Biochemist: The target is a DUF7793 domain-containing protein from Candidatus Amesbacteria.

Target sequence: MPNQVFLGEDGFIHNIVQGDQDATAAQYIHDQTVKLASQLSVSNRPIKILSDLTDIGKVDSNARRIASNIIQETEVNKVAIFGGNRLMRHMVNLVIKATGKTDRVRYFDAFDQAISWLKS

Starting binder: SLSLLVVVALLLIMMLFSAFVQDDPSEEAMEEVLDSMREFLEQAGVSDDKIERVIEEIRRIMKEYMKEKEDED

Predicted complex (target, then binder):
């Protein structure tokens, strides 16, 4: 049950994080997201990302040390996240509020709410 | 503005937190998560005062979880 990263017909980048996560799985998500974001940027299309954590499994301790090396500072329009547990939701919301970017990053209880916000 | 670097870093932090909850709810793992969150918030332009308040709130939440796990085991 591998992770899935794809550009949907809705025009959004979908990150489906599922199953057990190790360093290789985390690197895959990172690399594919960067690749698709670059394609949208070159085409002057807004970068909108939907991250689905519904079926995330165990996360290997080695995955914790994945360093993110982003080649360029590409502007992201909106990021919607859903599917985690209540503790993760609470923490993510605290972090998002601290950034002051609640118009750009939000956590939702369900897929339909996330999609509706990304379209708005 | 919201850069792709910030977004990817947030996803990685959520994965680090998940590892703490599922595998190793220890002081060492907690401090690794908090250090990564601090760096992320600095890169996102958050003031030092607000960073400290957020990190301490998250530390309190994680310590409560650690205590609950010890009492269960």
């Amino acid at each position: 049950m591998p992770n899935q990263v794809f550009l949907g017909e809705d025009g959004f980048i979908h990150n489906i994080v599922q199953g057990d996560q190790d360093a290789t799985a985390a690197q895959y998500i990172h690399d594919q997201t960067v690749k698709l974001a670059s394609q949208l940027s070159v085409s002057n299309r807004p970068i909108k990302i939907l991250s689905d954590l519904t079926d995330i499994g165990k996360v290997d301790s080695n995955a914790r040390r994945i360093a993110s090396n982003i080649i360029q500072e590409t502007e992201v329009n909106k990021v919607a996240i859903f599917g985690g547990n209540r503790l993760m939701r609470h923490m993510v919301n605290l972090v998002i509020k601290a950034t002051g970017k609640t118009d750009r990053v939000r956590y939702f209880d369900a897929f339909d709410q996330a999609i509706s916000w990304l379209k708005s | 503005s919201l850069s792709l670097l910030v977004v990817v870093a947030l996803l990685l932090i959520m994965m680090l937190f998940s590892a703490f909850v599922q595998d190793d709810p220890s002081e060492e793992a907690m401090e690794e998560v908090l250090d990564s969150m601090r760096e992320f918030l600095e890169q996102a332009g958050v003031s030092d005062d607000k960073i400290e308040r957020v990190i301490e709130e998250i530390r309190r939440i994680m310590k409560e979880y650690m205590k609950e796990k010890e009492d269960e085991d």

Structural biologist: Every structure and binding outcome here is computed, not measured.

Biochemist: What happens when the binder gets V21→A in helix 1 and K50→F in helix 3?

Structural biologist: That mutant is a poorer predicted binder than the start, which remains our baseline. Position 21 only grazes the target's L87 either way, and phenylalanine meets the target's A98 as lysine does. The ring finds no new partner, but neither swap can be blamed individually.

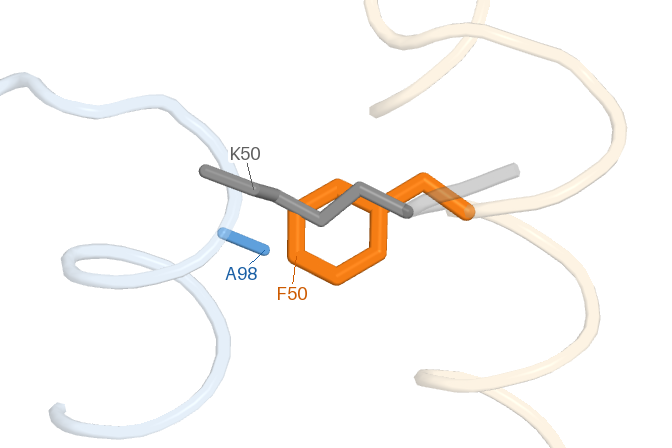
K50→F beside A98, with the old side chain gray, the new one orange and target residues blue. Throughout, dashed lines are the polar contacts of just the one model drawn; the text follows the consensus of the predictions, so the two can differ.

Biochemist: And Q22→K, in the binder's first helix?

Structural biologist: Predicted binding is about the same, so the baseline stays. Glutamine brushes the target's G57 and K58; lysine lies against G57 and hydrogen-bonds to the I56 backbone. Meanwhile, binder E32 loses its salt bridge to target R64, possibly cancelling the gain.

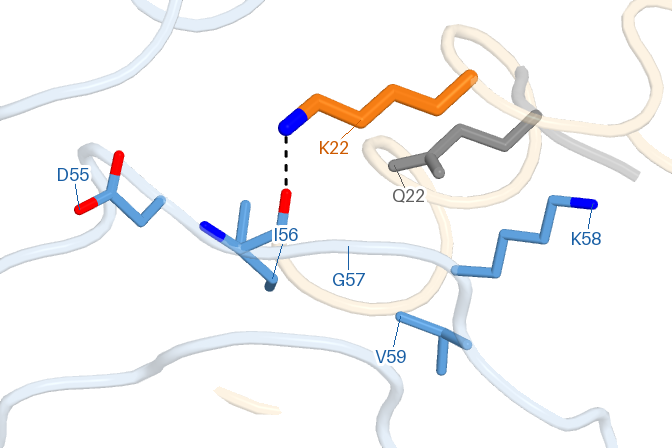
Q22→K with target residues D55 through V59.

Biochemist: What about L11→M with F17→E, both in that helix?

Structural biologist: The calculation has no real preference, and neither is kept. Methionine reaches the target's N15 and S51, whereas leucine skims I29 and L53. Glutamate retains phenylalanine's contacts with target M88 and M91 but drops L87. A charge seems ill-suited to that greasy patch, so the swaps may offset each other.

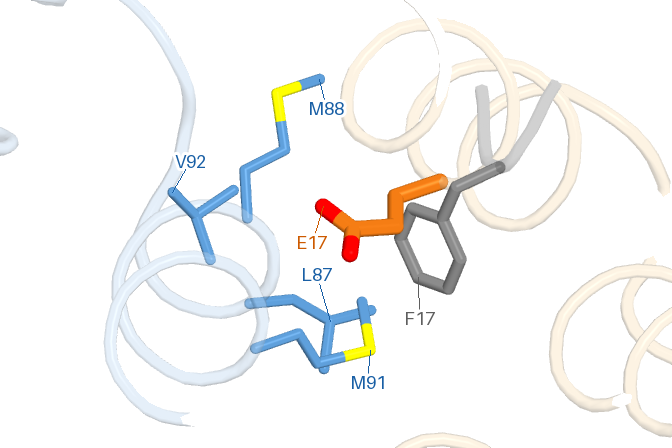
F17→E among the target's L87, M88, M91 and V92.

Biochemist: How does L16→Q fare, also in helix 1?

Structural biologist: It leaves predicted binding essentially unchanged and is not adopted. Both side chains rest against the target's R64, suggesting that this spot tolerates a polar residue of similar size.

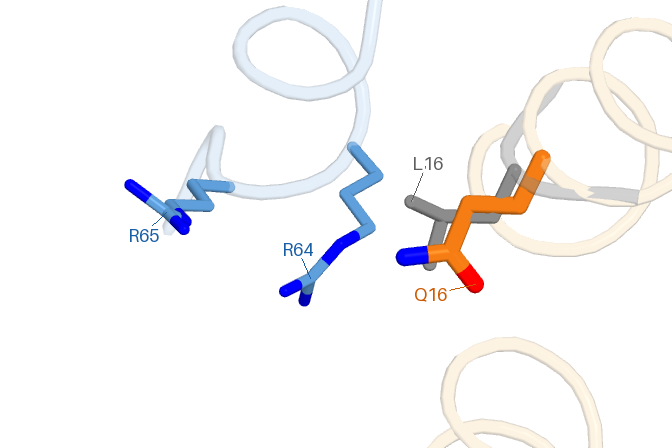
L16→Q near the target's R64 and R65.

Biochemist: And V8→F, earlier in the helix?

Structural biologist: This is a far better predicted binder and becomes the baseline. Valine touches the target's H30 and I70, while phenylalanine lies along a target helix, against H30, T33 and V34. The broad ring probably covers nonpolar surface that valine is too short to reach.

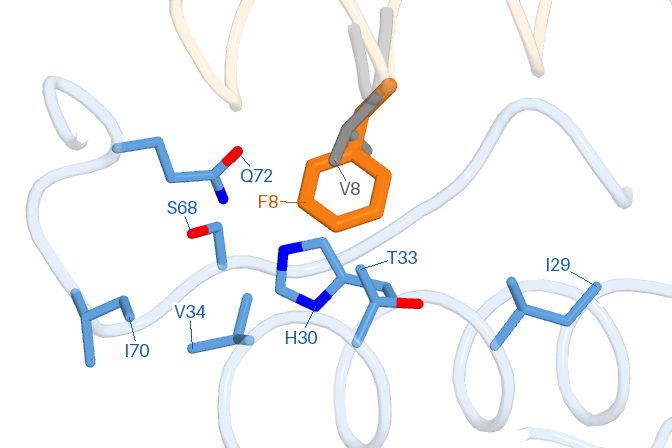
V8→F with target residues including H30, T33, V34 and I70.

Biochemist: What if the binder takes L16→Y together with M37→F in helix 2?

Structural biologist: The pair is disfavored by the calculation, so we keep the baseline. Tyrosine still meets target R64, and phenylalanine adds target M91 to methionine's contact with V95. However, binder Q22 and D23 lose hydrogen bonds to the backbone of target G57 and V59. Added bulk may disturb the fit, though either swap could be responsible.

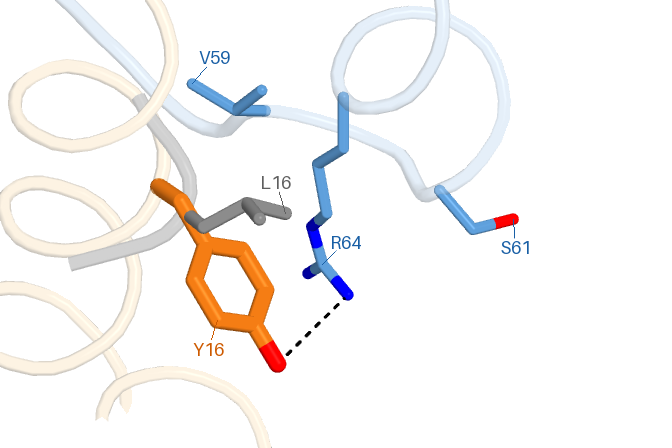
L16→Y near the target's V59, S61 and R64.

Biochemist: What does L10→T do in helix 1?

Structural biologist: Predicted binding is much weaker, and the swap is dropped. Leucine only lightly touches the target's I81 and V105, and threonine has no steady partner. The binder shifts, and its S1 and L2 lose backbone hydrogen bonds to target K101 and V76. Threonine is smaller, more polar and less suited to helices, so leucine may be seating the helix in ways its sparse contacts understate.

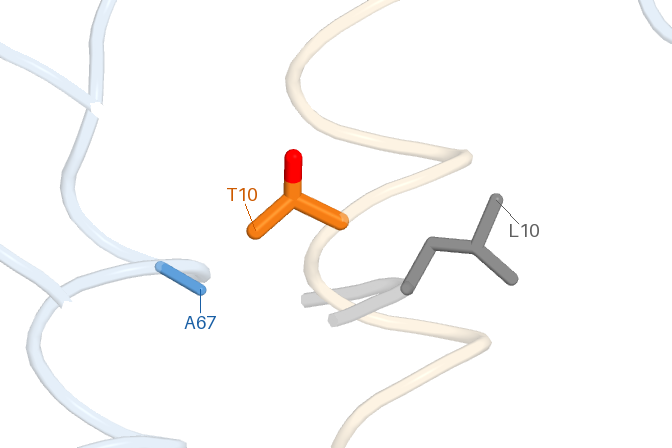
L10→T near the target's A67, with the old binder laid onto the new pose.

Biochemist: And its neighbor, A9→Q?

Structural biologist: The calculation favors it, so Q9 joins F8 in the baseline. Neither alanine nor glutamine touches the target steadily. Elsewhere, binder L41 picks up target V95 while binder D23 loses its hydrogen bond to V59. The contacts don't really explain the gain.

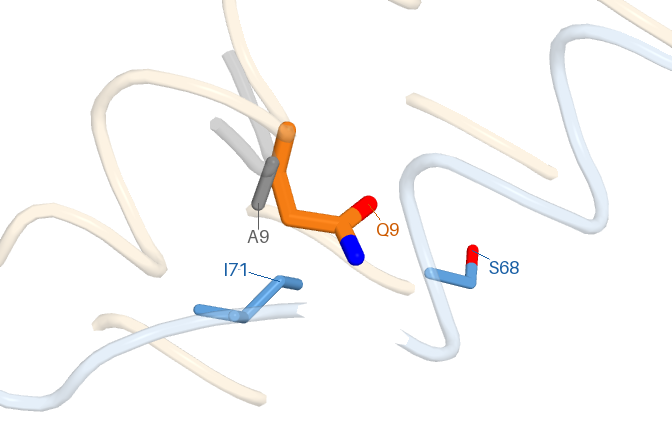
A9→Q with the target's S68 and I71.

Biochemist: How about V54→F in the binder's third helix?

Structural biologist: It makes a poorer predicted binder and is set aside. Valine grazes the target's L94 and A98; phenylalanine presses against both, plus V95. Yet binder K50 loses its contact and hydrogen bond with A98, and binder L41 moves from V95 to A98. The ring may be crowding its neighbors.

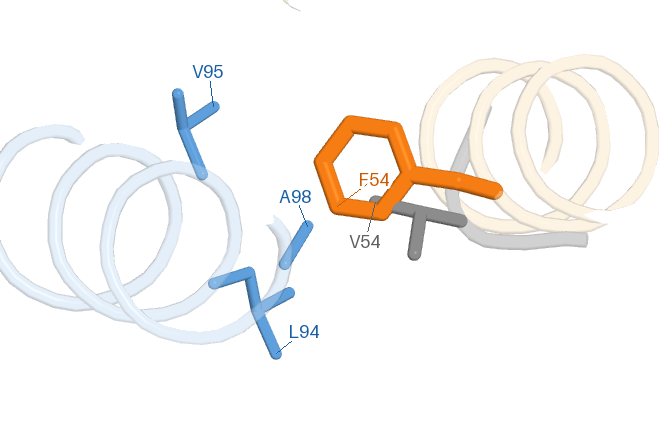
V54→F against the target's L94, V95 and A98.

Biochemist: What comes of A19→N in helix 1?

Structural biologist: Predicted binding hardly moves, and alanine stays. Its methyl group sits against the target's V59, which asparagine merely brushes. That small nonpolar contact appears to matter little by itself.

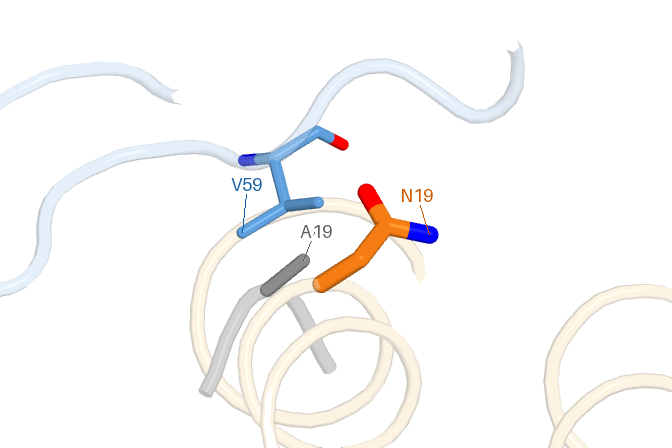
A19→N beside the target's V59.

Biochemist: And S18→N next door?

Structural biologist: The calculation rates it about level with the baseline, which stands. Serine skims the target's I56 and M88; asparagine fits closer to both and hydrogen-bonds to the G57 backbone. Stripping water from an amide may cost about what those contacts return.

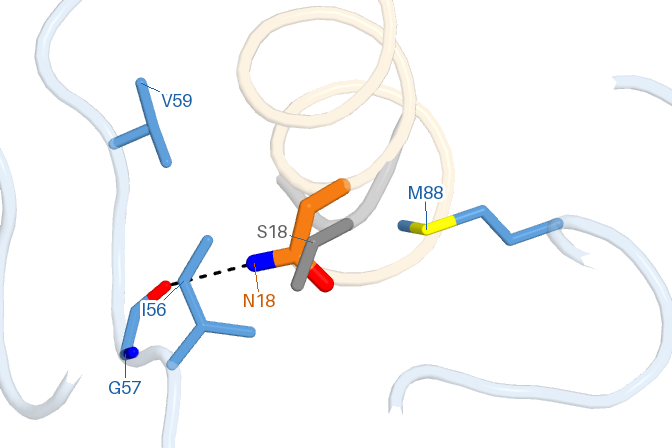
S18→N with the target's I56, G57, V59 and M88.

Biochemist: What about L16→P in the same helix?

Structural biologist: It is strongly disfavored by the calculation, so leucine remains. Proline keeps little of leucine's contact with target R64, and binder F8 and A19 lose target V34 and V59, respectively. Since glutamine is tolerated here, the likely problem is the backbone: proline lacks the amide hydrogen needed within a helix and tends to kink it.

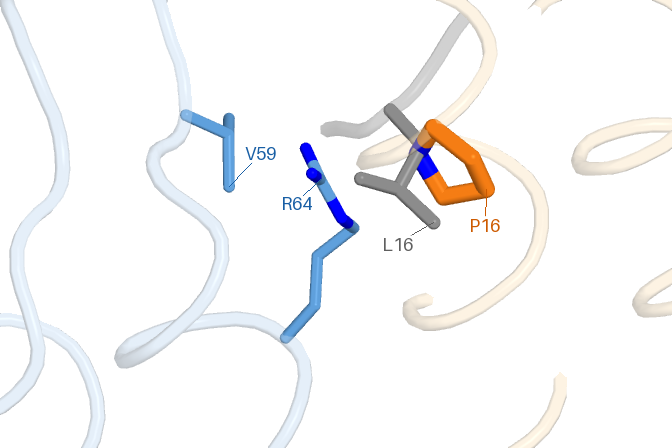
L16→P near the target's V59 and R64.

Biochemist: Suppose helix 1 gets both L5→W and M14→W?

Structural biologist: Predicted binding is weaker, and neither carries forward. L5 just brushes target Q72, while W5 hydrogen-bonds to the backbone of I70 and Q72. M14 sits among the target's L53, I81, M88 and V92; W14 loses I81 but adds I56, G83, G84 and Y107. Binder S1, V7 and A19 all give up contacts, so the large rings may displace the helix, though their effects can't be separated.

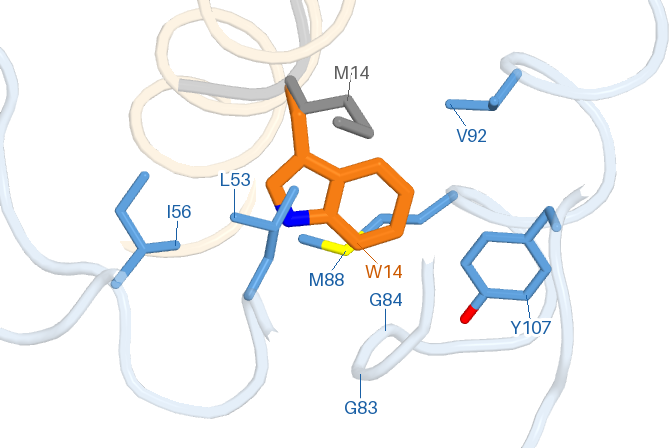
M14→W among target residues including L53, I56, M88, V92 and Y107.

Biochemist: And S3→T, in the binder's opening loop?

Structural biologist: It is neither a better nor a poorer predicted binder, so serine stays. Serine lightly touches the target loop around Q72 to V76. Threonine settles against E73, but binder S1 loses its hydrogen bond to target K101, perhaps an even trade.

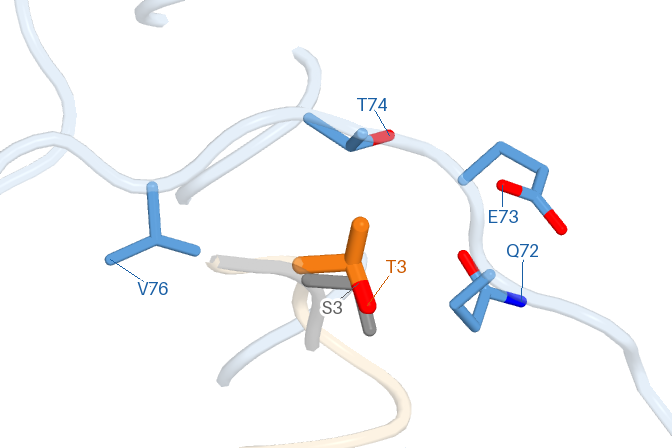
S3→T with the target's Q72, E73, T74 and V76.

Biochemist: What about M14→V in helix 1 with K50→E in helix 3?

Structural biologist: This mutant is a better predicted binder, and both swaps enter the baseline. Of methionine's target partners, valine keeps only V92. Glutamate loses lysine's hydrogen bond to target A98 and scarcely touches it. Meanwhile, binder F17 moves from target L87 and M88 to V92 and V95, and binder L12 gains target I66. A smaller residue 14 may let the helix settle differently, but the charge reversal could also contribute.

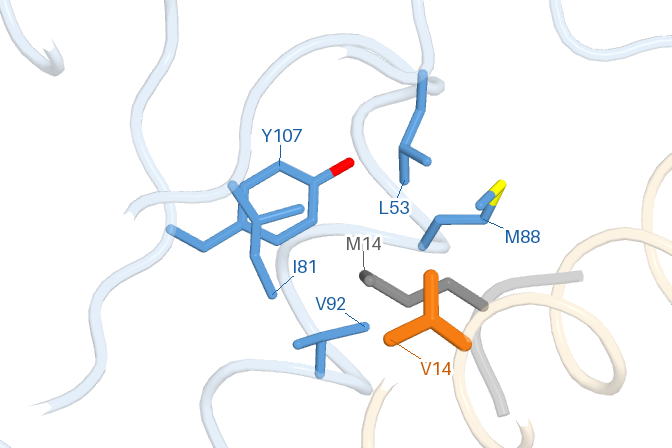
M14→V with the target's L53, I81, M88, V92 and Y107.

Biochemist: And L2→R, in the opening loop?

Structural biologist: Predicted binding is far weaker, so the baseline holds. Leucine nestles against the target's V76, R104 and V105 and shares a backbone hydrogen bond with V76. Arginine makes no steady contact, and binder S1 also lets go of target E75 and K101. A positive charge probably suits neither the valines nor R104, freeing this end of the binder.

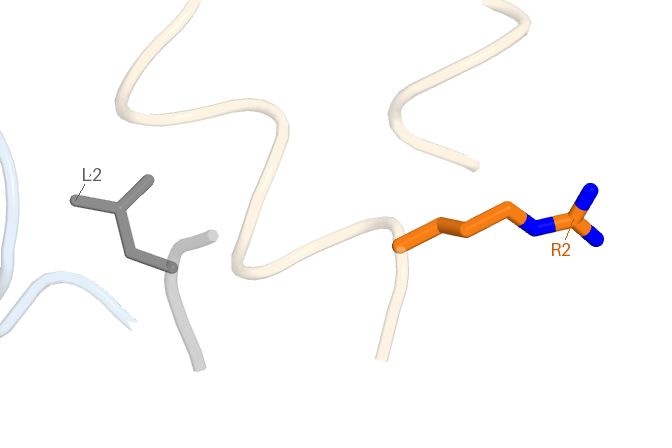
L2→R, with the old binder laid onto the new pose and no target residue close enough to draw.

Biochemist: Which design comes out best overall?

Structural biologist: The one carrying V8→F, A9→Q, M14→V and K50→E, a far better predicted binder than the start, with a confidently modelled interface.

Final sequence: SLSLLVVFQLLLIVMLFSAFVQDDPSEEAMEEVLDSMREFLEQAGVSDDEIERVIEEIRRIMKEYMKEKEDED

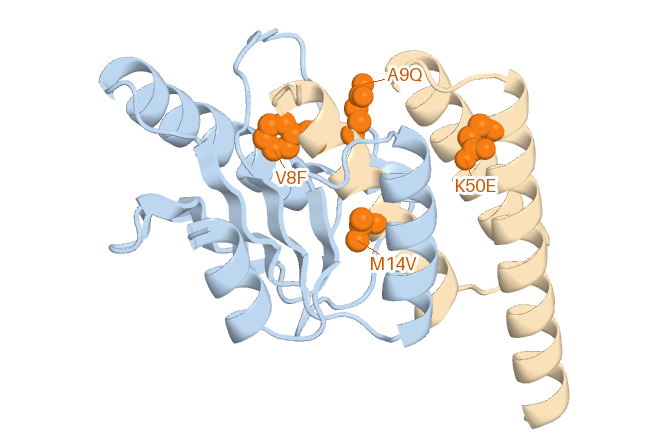
The whole final complex, with the target pale blue, the binder pale orange and side chains that differ from the start as orange spheres.

Biochemist: So what does this target want from a binder?

Structural biologist: The predictions favor a largely nonpolar first helix, with an aromatic ring at binder position 8 against target H30, T33 and V34, and leucines at 2 and 10. Glutamine is preferred to alanine at 9, for unclear reasons, while valine at 14 and glutamate at 50 are supported only as a pair.

In the final model, the binder's nonpolar F17, M37, F40, V54, I58, I61 and Y65 cover the target helix from L87 to T99. Polar contacts come from binder Q22 and D23 at the target's G57 to V59 loop, and binder E32 and S36 at target R64. Binder positions 3, 16, 18, 19 and 22 tolerate the polar swaps tried, without predicted gain.

The calculations argue against arginine at 2, threonine at 10, proline at 16 and phenylalanine at 54, and against the paired aromatics tried at 5 and 14 or 16 and 37. Extra bulk is favored at position 8, but elsewhere it often gains contacts at other residues' expense.